# A nanobody against Ribonuclease HI, mutation by mutation

The surface this nanobody covers on its target, Ribonuclease HI from Leptospira interrogans, combines helices, a short loop, a strand and a stretch near the N-terminus. All structures and effects on binding here are computed, not measured.

Target sequence: MDLNFFQRNLKGWFIDPLYNSMETDSSCDRFISRRKKFLITIYCDGASKGNPGPSSIGIVAYIHEKEEFRISERIGETTNNVAEWSALKKGIEECISRKFDSIHAYMDSELVVKQVNGKYKVKHPNLLEYKKEVDKLISSLHSFQITHVPREKNSVADKLANEAFRK

Starting nanobody: QVQLQESGGGLVQSGGSLRLSCAASRNVVRLFTAGWYRQAPGNQRELVASIYNDGSTDYVDSVKGRFTISRDIAENTVYLQMNSLNPEDTAVYYCKGLVLHSDIYRWYWGKGTQVTVSS

Modelled complex:
Amino acid sequence: MDLNFFQRNLKGWFIDPLYNSMETDSSCDRFISRRKKFLITIYCDGASKGNPGPSSIGIVAYIHEKEEFRISERIGETTNNVAEWSALKKGIEECISRKFDSIHAYMDSELVVKQVNGKYKVKHPNLLEYKKEVDKLISSLHSFQITHVPREKNSVADKLANEAFRK
Amino acid sequence: QVQLQESGGGLVQSGGSLRLSCAASRNVVRLFTAGWYRQAPGNQRELVASIYNDGSTDYVDSVKGRFTISRDIAENTVYLQMNSLNPEDTAVYYCKGLVLHSDIYRWYWGKGTQVTVSS
Repeated sequence: MDLNFFQRNLKGWFIDPLYNSMETDSSCDRFISRRKKFLITIYCDGASKGNPGPSSIGIVAYIHEKEEFRISERIGETTNNVAEWSALKKGIEECISRKFDSIHAYMDSELVVKQVNGKYKVKHPNLLEYKKEVDKLISSLHSFQITHVPREKNSVADKLANEAFRK
Repeated sequence: QVQLQESGGGLVQSGGSLRLSCAASRNVVRLFTAGWYRQAPGNQRELVASIYNDGSTDYVDSVKGRFTISRDIAENTVYLQMNSLNPEDTAVYYCKGLVLHSDIYRWYWGKGTQVTVSS
């Protein structure tokens, strides 16, 4: 069963592809998981041993300073930029799967932050596909923000990405 | 502070056409994905057409071939061209848009514009 089937109510509801807070009406939530109202903060980092080379992602997520989840996984052979985009995409997907719809992401890649916010155009075909997918994910959220941070303030995500190479 | 403003509604004869506009306020960096909704009295608001950031579009079956959504990126404005209107299209039409303002993506609603189609 796909996600669309599980979101139908007794009257055969269909997913509105645009965010719609009216779907959280109490009369409609008996068979649909409720969205969580809290802002979730994620720190995302991609790592690559060579450019291209073996690559990984690290993600840690918090609600108010309490860790909600973490991800440390290899993603195969790719470039630094693909690894960074992959970390962001995976972080947003995990938040959505956990029913969060307000996300603040932090990354130490100024390029990816600017590309997400439309300040730099994405032209490489591989990155353009990531951009299209991330845009769709953002469209399903109540709110989204992404902020650049210095590498030293992204240390947990960086450590998680590097630890993935030892798995 | 962010506002979406619809215009172009009114009274039109059956078979006629209208063009709706939805403009974001000038302090908006970018209007991304957007859609038009409509609400007839006593009914729930329903999605009619959407335009995504990549320019792709989607329509509900009842308006396919008659309505066209489009966007002027430079003017942060979304349009709905409505042709071959019939009385069942009578409703308040609302714009909804994903707006980037102050580095935050957030959805906003317009205030609505009335469309009335006479027999």

Numbering runs sequentially along each chain, not by an antibody scheme. At the start, the binder's CDR3 loop pairs with the target strand at Phe144, while its framework meets target Asp16, Pro17 and Leu18. Each candidate carries mutations in the incumbent, the best binder so far, and is compared with it.

## Candidate 1

Problem: What's the predicted binding outcome of leucine in place of Phe32, glutamate in place of Gly35 and tryptophan in place of Tyr105?

Solution: No meaningful shift, so the incumbent stays. In CDR3, Trp105 preserves the backbone pairing with target Phe144 and the packing against Ile138, trading a hydrogen bond to Val116 for one to Asn117. Both CDR1 positions remain marginal to the interface.

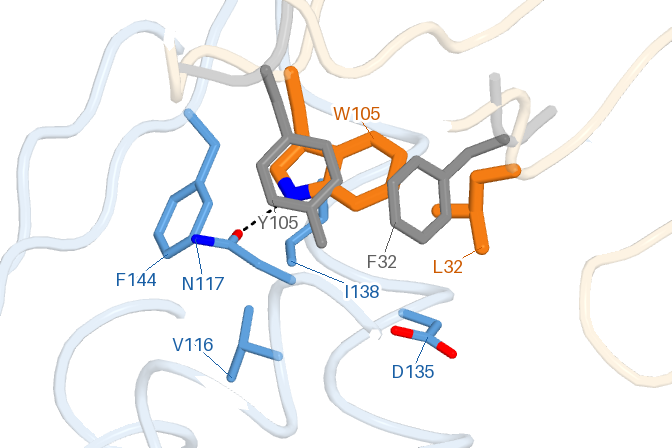
Trp105 and Leu32 near target Asn117, Asp135, Ile138 and Phe144, with old side chains gray, new ones orange and target residues blue. Each close-up shows one of several predicted models, with close polar atoms joined by dashes; some don't hold up in repeat predictions, and the text doesn't count them.

## Candidate 2

Problem: True or false: proline in place of Asp54, with glutamate in place of Asp103, strengthens predicted binding.

Solution: False; it gets weaker. The longer Glu103 in CDR3 retains the salt bridge to target Lys119 and reaches Asn117, while CDR2 position 54 still only grazes target Lys132. The binder shifts, but these contacts do not explain the decline.

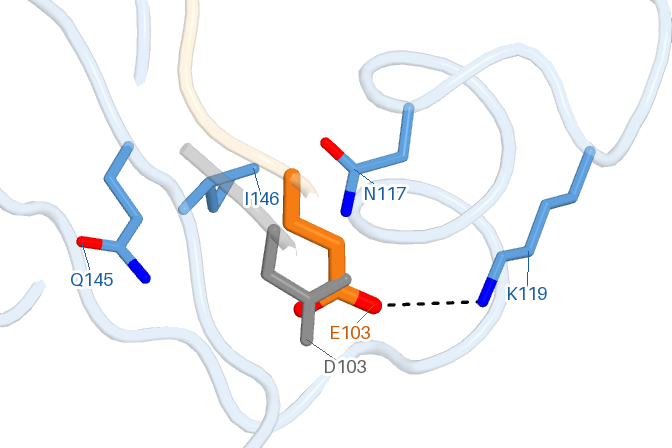
Glutamate in place of Asp103, near target Asn117 and Lys119.

## Candidate 3

Problem: With phenylalanine in place of Tyr52 and asparagine in place of both Leu100 and Asp103, is the effect on predicted affinity positive, negative, or null?

Solution: Positive, and this becomes the incumbent. Phe52 in CDR2 now rests against target Pro17. Asn100 hydrogen-bonds to target Asn117, where leucine only packed, and Asn103 gives up the Lys119 salt bridge to lie against Asn117 too. Neutral amides may suit this polar spot, though no mutation earns individual credit.

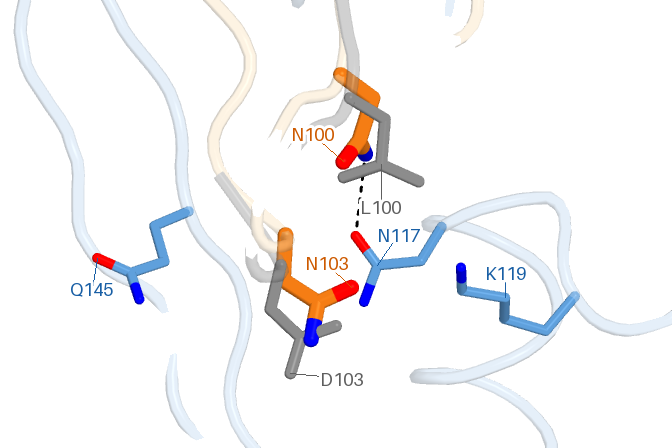
Asparagines in place of Asp103 and Leu100, near target Asn117 and Lys119.

## Candidate 4

Problem: With valine in place of Leu98, would the binder be expected to lose grip?

Solution: Yes, its predicted grip would loosen greatly. Leu98 in CDR3 lies against target Ile138 and Ser139. The valine variant has no reliable placement, so it is unclear why the shorter side chain fares badly in this setting.

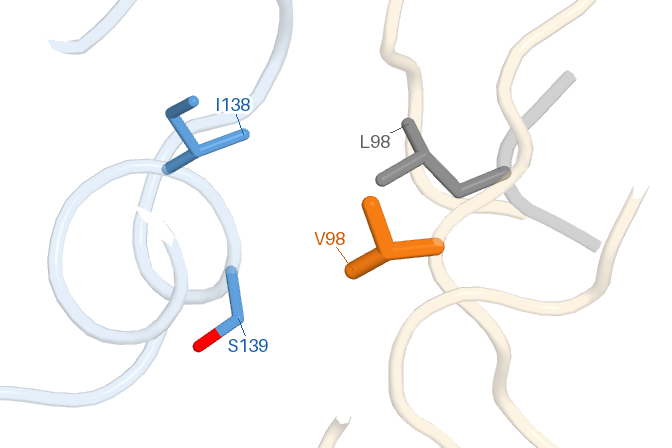
Valine in place of Leu98, with target Ile138 and Ser139.

## Candidate 5

Problem: With alanine in place of Trp107, would you call the modelled binder stronger or weaker?

Solution: Stronger, and it takes over as incumbent. The CDR3 tryptophan touched target Leu18, Tyr19 and Ser139 and hydrogen-bonded to the backbone of Ser139 and Leu141. Alanine instead nestles against target His142, bonding backbone to backbone. Removing the ring plausibly lets the main chains approach. The binder resettles, its Lys96 bonding to the target Ser139 backbone and its Asn100 releasing Asn117.

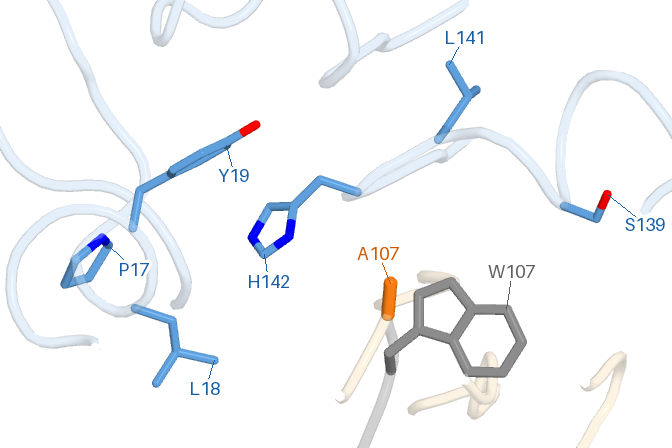
Alanine in place of Trp107, with target Leu18, Tyr19, Ser139, Leu141 and His142.

## Candidate 6

Problem: Is predicted binding worse or better with leucine in place of Phe52 and phenylalanine in place of Tyr105?

Solution: Neither; it is about unchanged. Leu52 still meets target Lys136 but leaves Ser139. Phe105 maintains the pairing and packing with target Phe144 and adds Ile138, suggesting that the tyrosine hydroxyl is dispensable here.

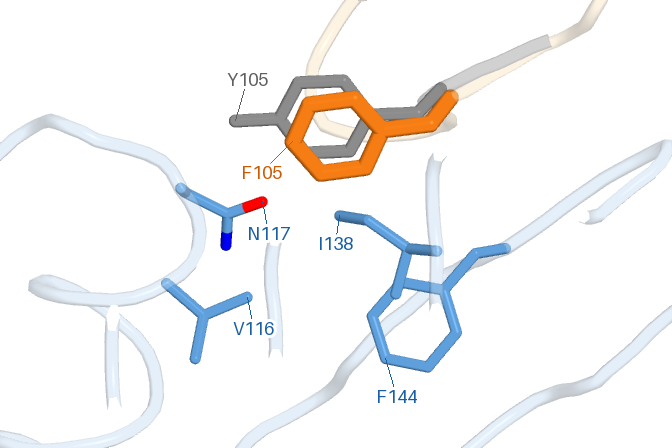
Phenylalanine in place of Tyr105 near target Ile138 and Phe144, with the old binder laid onto the new pose.

## Candidate 7

Problem: What's the computed binding outcome of asparagine in place of Leu98, threonine in place of Ile104 and arginine in place of Tyr105?

Solution: A reduction. Thr104 adds a hydrogen bond to target Gln145, and Arg105 one to the Val116 backbone. However, Arg105 keeps only its backbone link to Phe144, and polar Asn98 merely brushes target Ile138 and Ser139. The lost nonpolar packing may outweigh the new bonds.

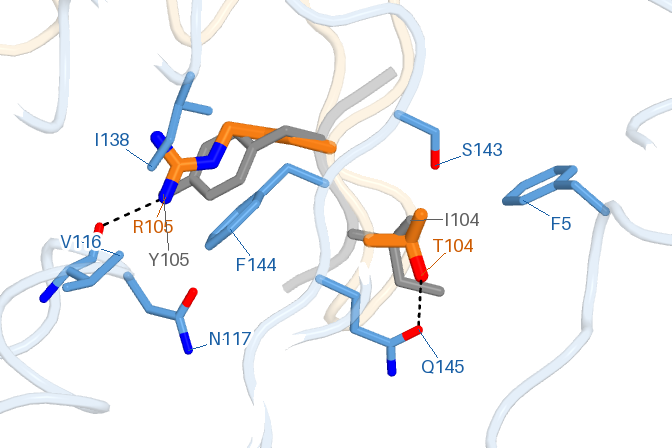
Arg105 and Thr104 near target Val116, Ile138, Phe144 and Gln145.

## Candidate 8

Problem: True or false: aspartate in place of Tyr108 strengthens modelled binding.

Solution: False; it gets much weaker. The CDR3 tyrosine covers target Leu18, whereas aspartate finds no lasting contact and the binder moves. A short, charged side chain is probably a poor partner for that hydrophobic surface.

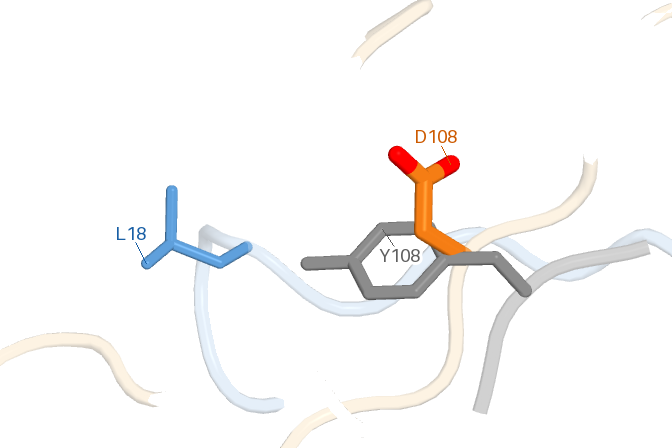
Aspartate in place of Tyr108, with target Leu18.

## Candidate 9

Problem: With valine in place of Phe32, serine in place of Asn103 and lysine in place of Ile104, is the predicted effect on affinity positive, negative, or null?

Solution: Negative. Val32 loses phenylalanine's light touch on target Asp135 and Ile138, Ser103 only skims Asn117, and Lys104 keeps Gln145 but not Phe5. Binder Leu98 also comes off the target helix, so the cost may be spread over several sites.

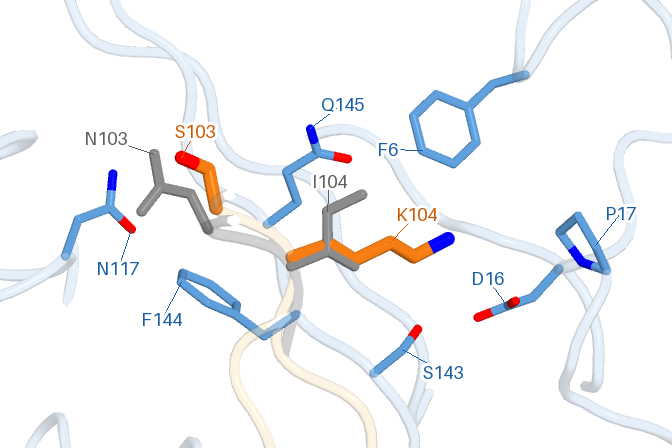
Lys104 and Ser103 near target Asn117, Phe144 and Gln145.

## Candidate 10

Problem: With asparagine in place of Leu98 and tryptophan in place of Ala107, would the modelled binder lose grip?

Solution: Yes, its predicted grip would loosen sharply. Tryptophan recovers its old contacts but forfeits the backbone bond with target His142, and binder Lys96 loses its bonds to the Ser139 and Ser140 backbone. This fits the earlier gain from alanine, although Asn98, again hardly reaching target Ile138, may share the blame.

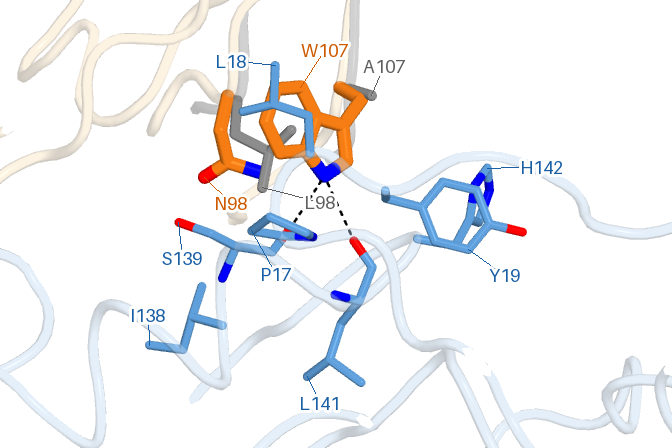
Trp107 and Asn98 near target Leu18, Ile138, Ser139 and His142, with the old binder laid onto the new pose.

## Candidate 11

Problem: With serine in place of Val29, would you expect a stronger or weaker binder?

Solution: Neither; the prediction is comparable to before. This CDR1 position has no persistent target contact with either side chain. A salt bridge from binder Arg106 to target Asp16 disappears without evident cost.

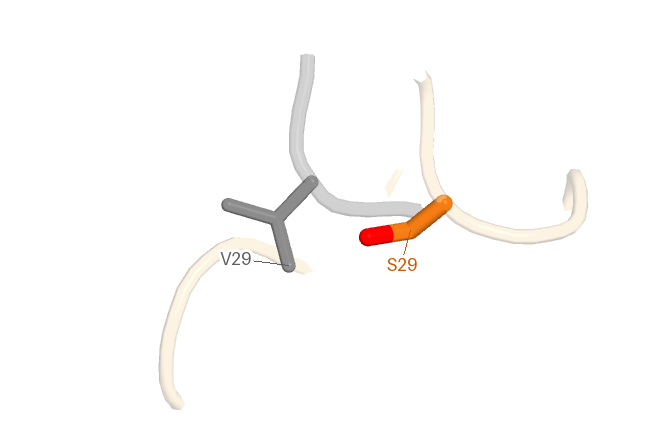
Serine in place of Val29, with no target residue close enough to draw.

## Candidate 12

Problem: Is computed binding worse or better with leucine in place of Tyr105, asparagine in place of Ala107 and phenylalanine in place of Tyr108?

Solution: Far worse. The original residues engage target Phe144, His142 and Leu18, respectively. The variant has no dependable pose, so its contacts cannot show which mutation is responsible.

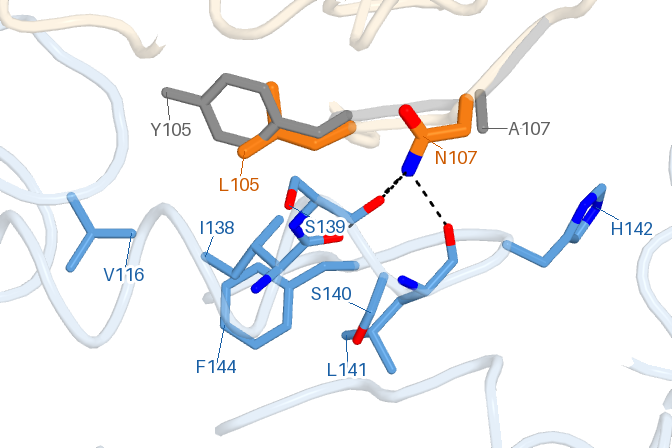
Leu105 and Asn107 with target Ile138, His142 and Phe144.

## Candidate 13

Problem: What's the predicted binding outcome of glutamate in place of Asp58 and glycine in place of Tyr105?

Solution: A large reduction, with no trustworthy pose. Glutamate conserves the charge that pairs CDR2 with target Lys136, but lengthens its reach. Glycine removes the ring lying against target Phe144 and makes the backbone more flexible. Either mutation could be at fault.

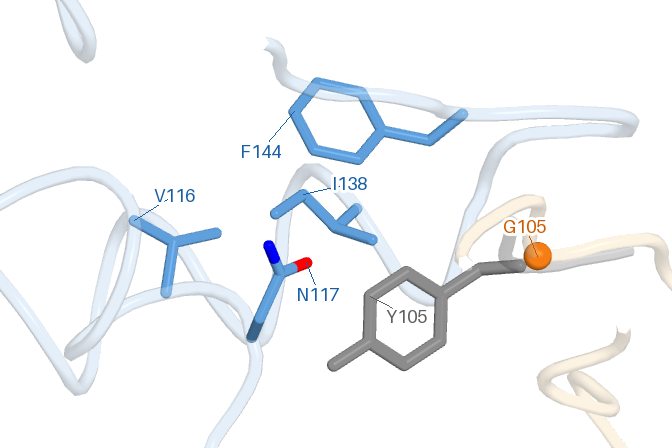
Glycine in place of Tyr105, with target Val116, Ile138 and Phe144.

## Candidate 14

Problem: True or false: alanine in place of Thr33, with serine in place of Tyr108, strengthens predicted binding.

Solution: False; it gets far weaker. Ala33 in CDR1 scarcely reaches target Ser139, where threonine packed, and Ser108 lets go of target Leu18. The latter echoes the aspartate result, though the two mutations are not separated here.

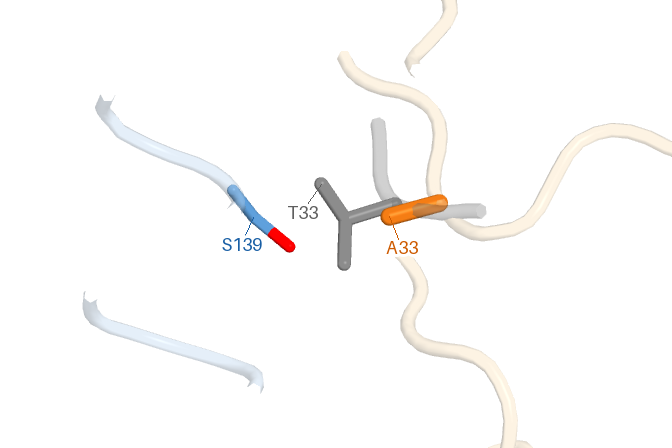
Alanine in place of Thr33, with target Ser139.

## Candidate 15

Problem: With leucine in place of Phe32, asparagine in place of Ser56 and tyrosine in place of Asp58, is the effect on modelled affinity positive, negative, or null?

Solution: Strongly negative. Tyr58 leans on target Lys136 but cannot supply aspartate's salt bridge, and neither Leu32 nor Asn56 holds a contact. The binder shifts, and its CDR3 loses contacts with target Phe5 and Leu18.

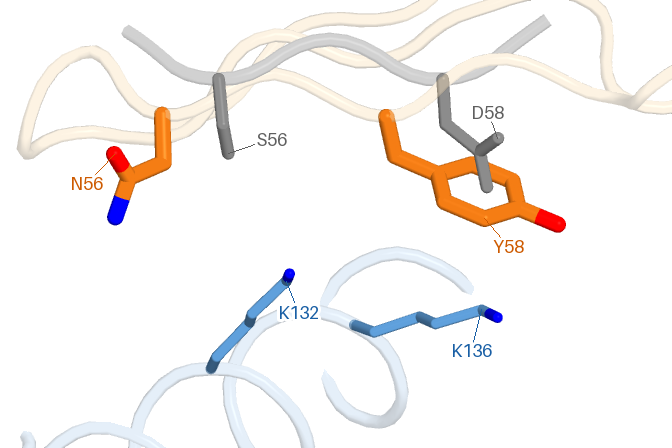
Tyr58 and Asn56 near target Lys132 and Lys136.

## Candidate 16

Problem: With phenylalanine in place of Asp58, would the binder be predicted to lose grip?

Solution: Yes, its modelled grip would loosen markedly. The salt bridge to target Lys136 vanishes, phenylalanine finds no stable partner, and binder Tyr108 leaves target Leu18. This lone mutation suggests that the charge pair helps hold the whole binder in position.

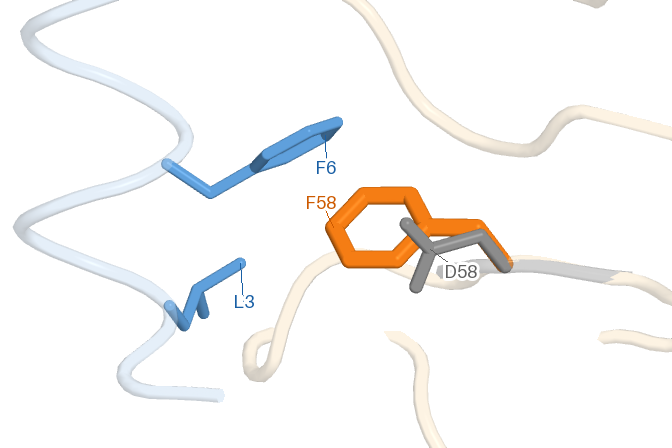
Phenylalanine in place of Asp58 near target Leu3 and Phe6, with the old binder laid onto the new pose.

## Candidate 17

Problem: With tyrosine in place of Phe32, glutamine in place of Tyr105 and isoleucine in place of Ala107, would you call the computed binder stronger or weaker?

Solution: Much weaker, and no credible pose emerges. Phe32 had only slight contact, but Tyr105 and Ala107 bond to the backbone of target Phe144 and His142. Losing the ring at one and adding bulk at the other might disrupt that pairing.

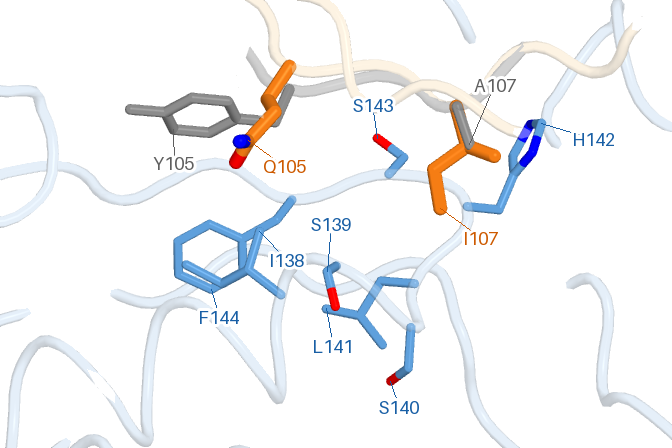
Gln105 and Ile107 near target Ile138, His142 and Phe144, with the variant laid onto the earlier design's pose.

## Candidate 18

Problem: Is predicted binding worse or better with serine in place of Thr33 and valine in place of Leu98?

Solution: Better, giving a new incumbent. Ser33 hydrogen-bonds to target Ser139, where threonine packed. Val98 stays against Ser139 but leaves Ile138, which binder Phe32 now covers as the pose adjusts. The same valine fared badly alongside Thr33 and Trp107, so its effect apparently depends on its surroundings.

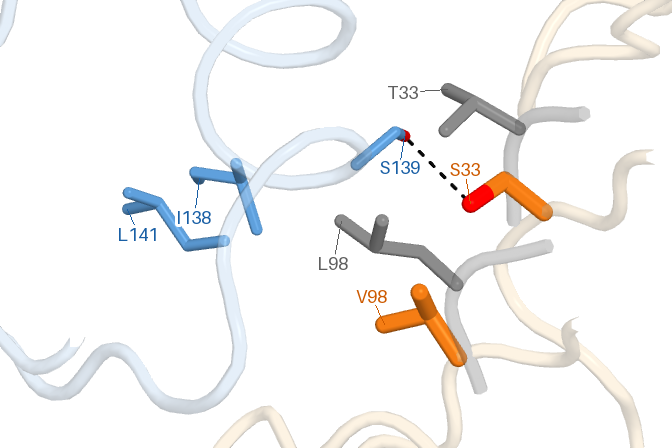
Val98 and Ser33 near target Ile138, Ser139 and Leu141.

## The best design and what the target wants

Candidate 18 is the best overall, predicted to bind far better than the start, with a confidently modelled interface. It carries forward Ser33, Phe52, Val98, Asn100, Asn103 and Ala107.

Final nanobody: QVQLQESGGGLVQSGGSLRLSCAASRNVVRLFSAGWYRQAPGNQRELVASIFNDGSTDYVDSVKGRFTISRDIAENTVYLQMNSLNPEDTAVYYCKGVVNHSNIYRAYWGKGTQVTVSS

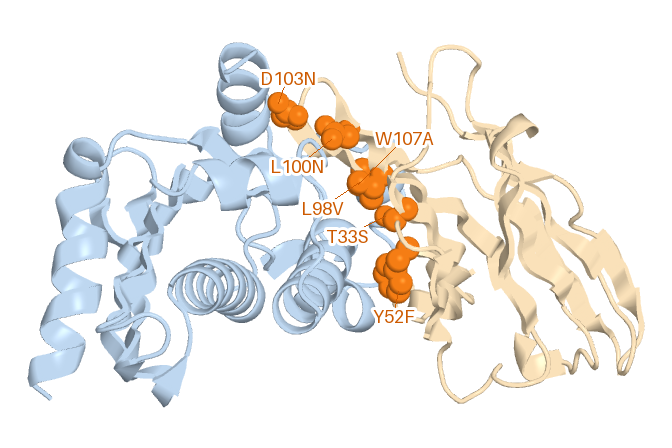
The final complex, with the target pale blue, the binder pale orange and side chains that differ from the start as orange spheres.

The predictions favor a CDR3 that pairs backbones with target His142 and Phe144. That calls for a small residue at binder position 107 and an aromatic ring at 105, against target Ile138 and Phe144. Every candidate without that ring does worse, though each carries other mutations too.

Along the target helix, they favor Asp58 opposite Lys136 and a cluster around Ser139: hydrogen bonds from binder Ser33 and Lys96, and packing from Phe52 and a nonpolar residue at 98. Binder Phe32 covers target Ile138, and Asn103 meets target Asn117.

Tyrosine is worth retaining at binder position 108, although framework Arg45 and Tyr94 are the residues against target Leu18 in the final pose. The predictions argue against tryptophan at 107, small polar residues at 108 and aromatics at 58, and suggest judging position 98 together with its neighbours.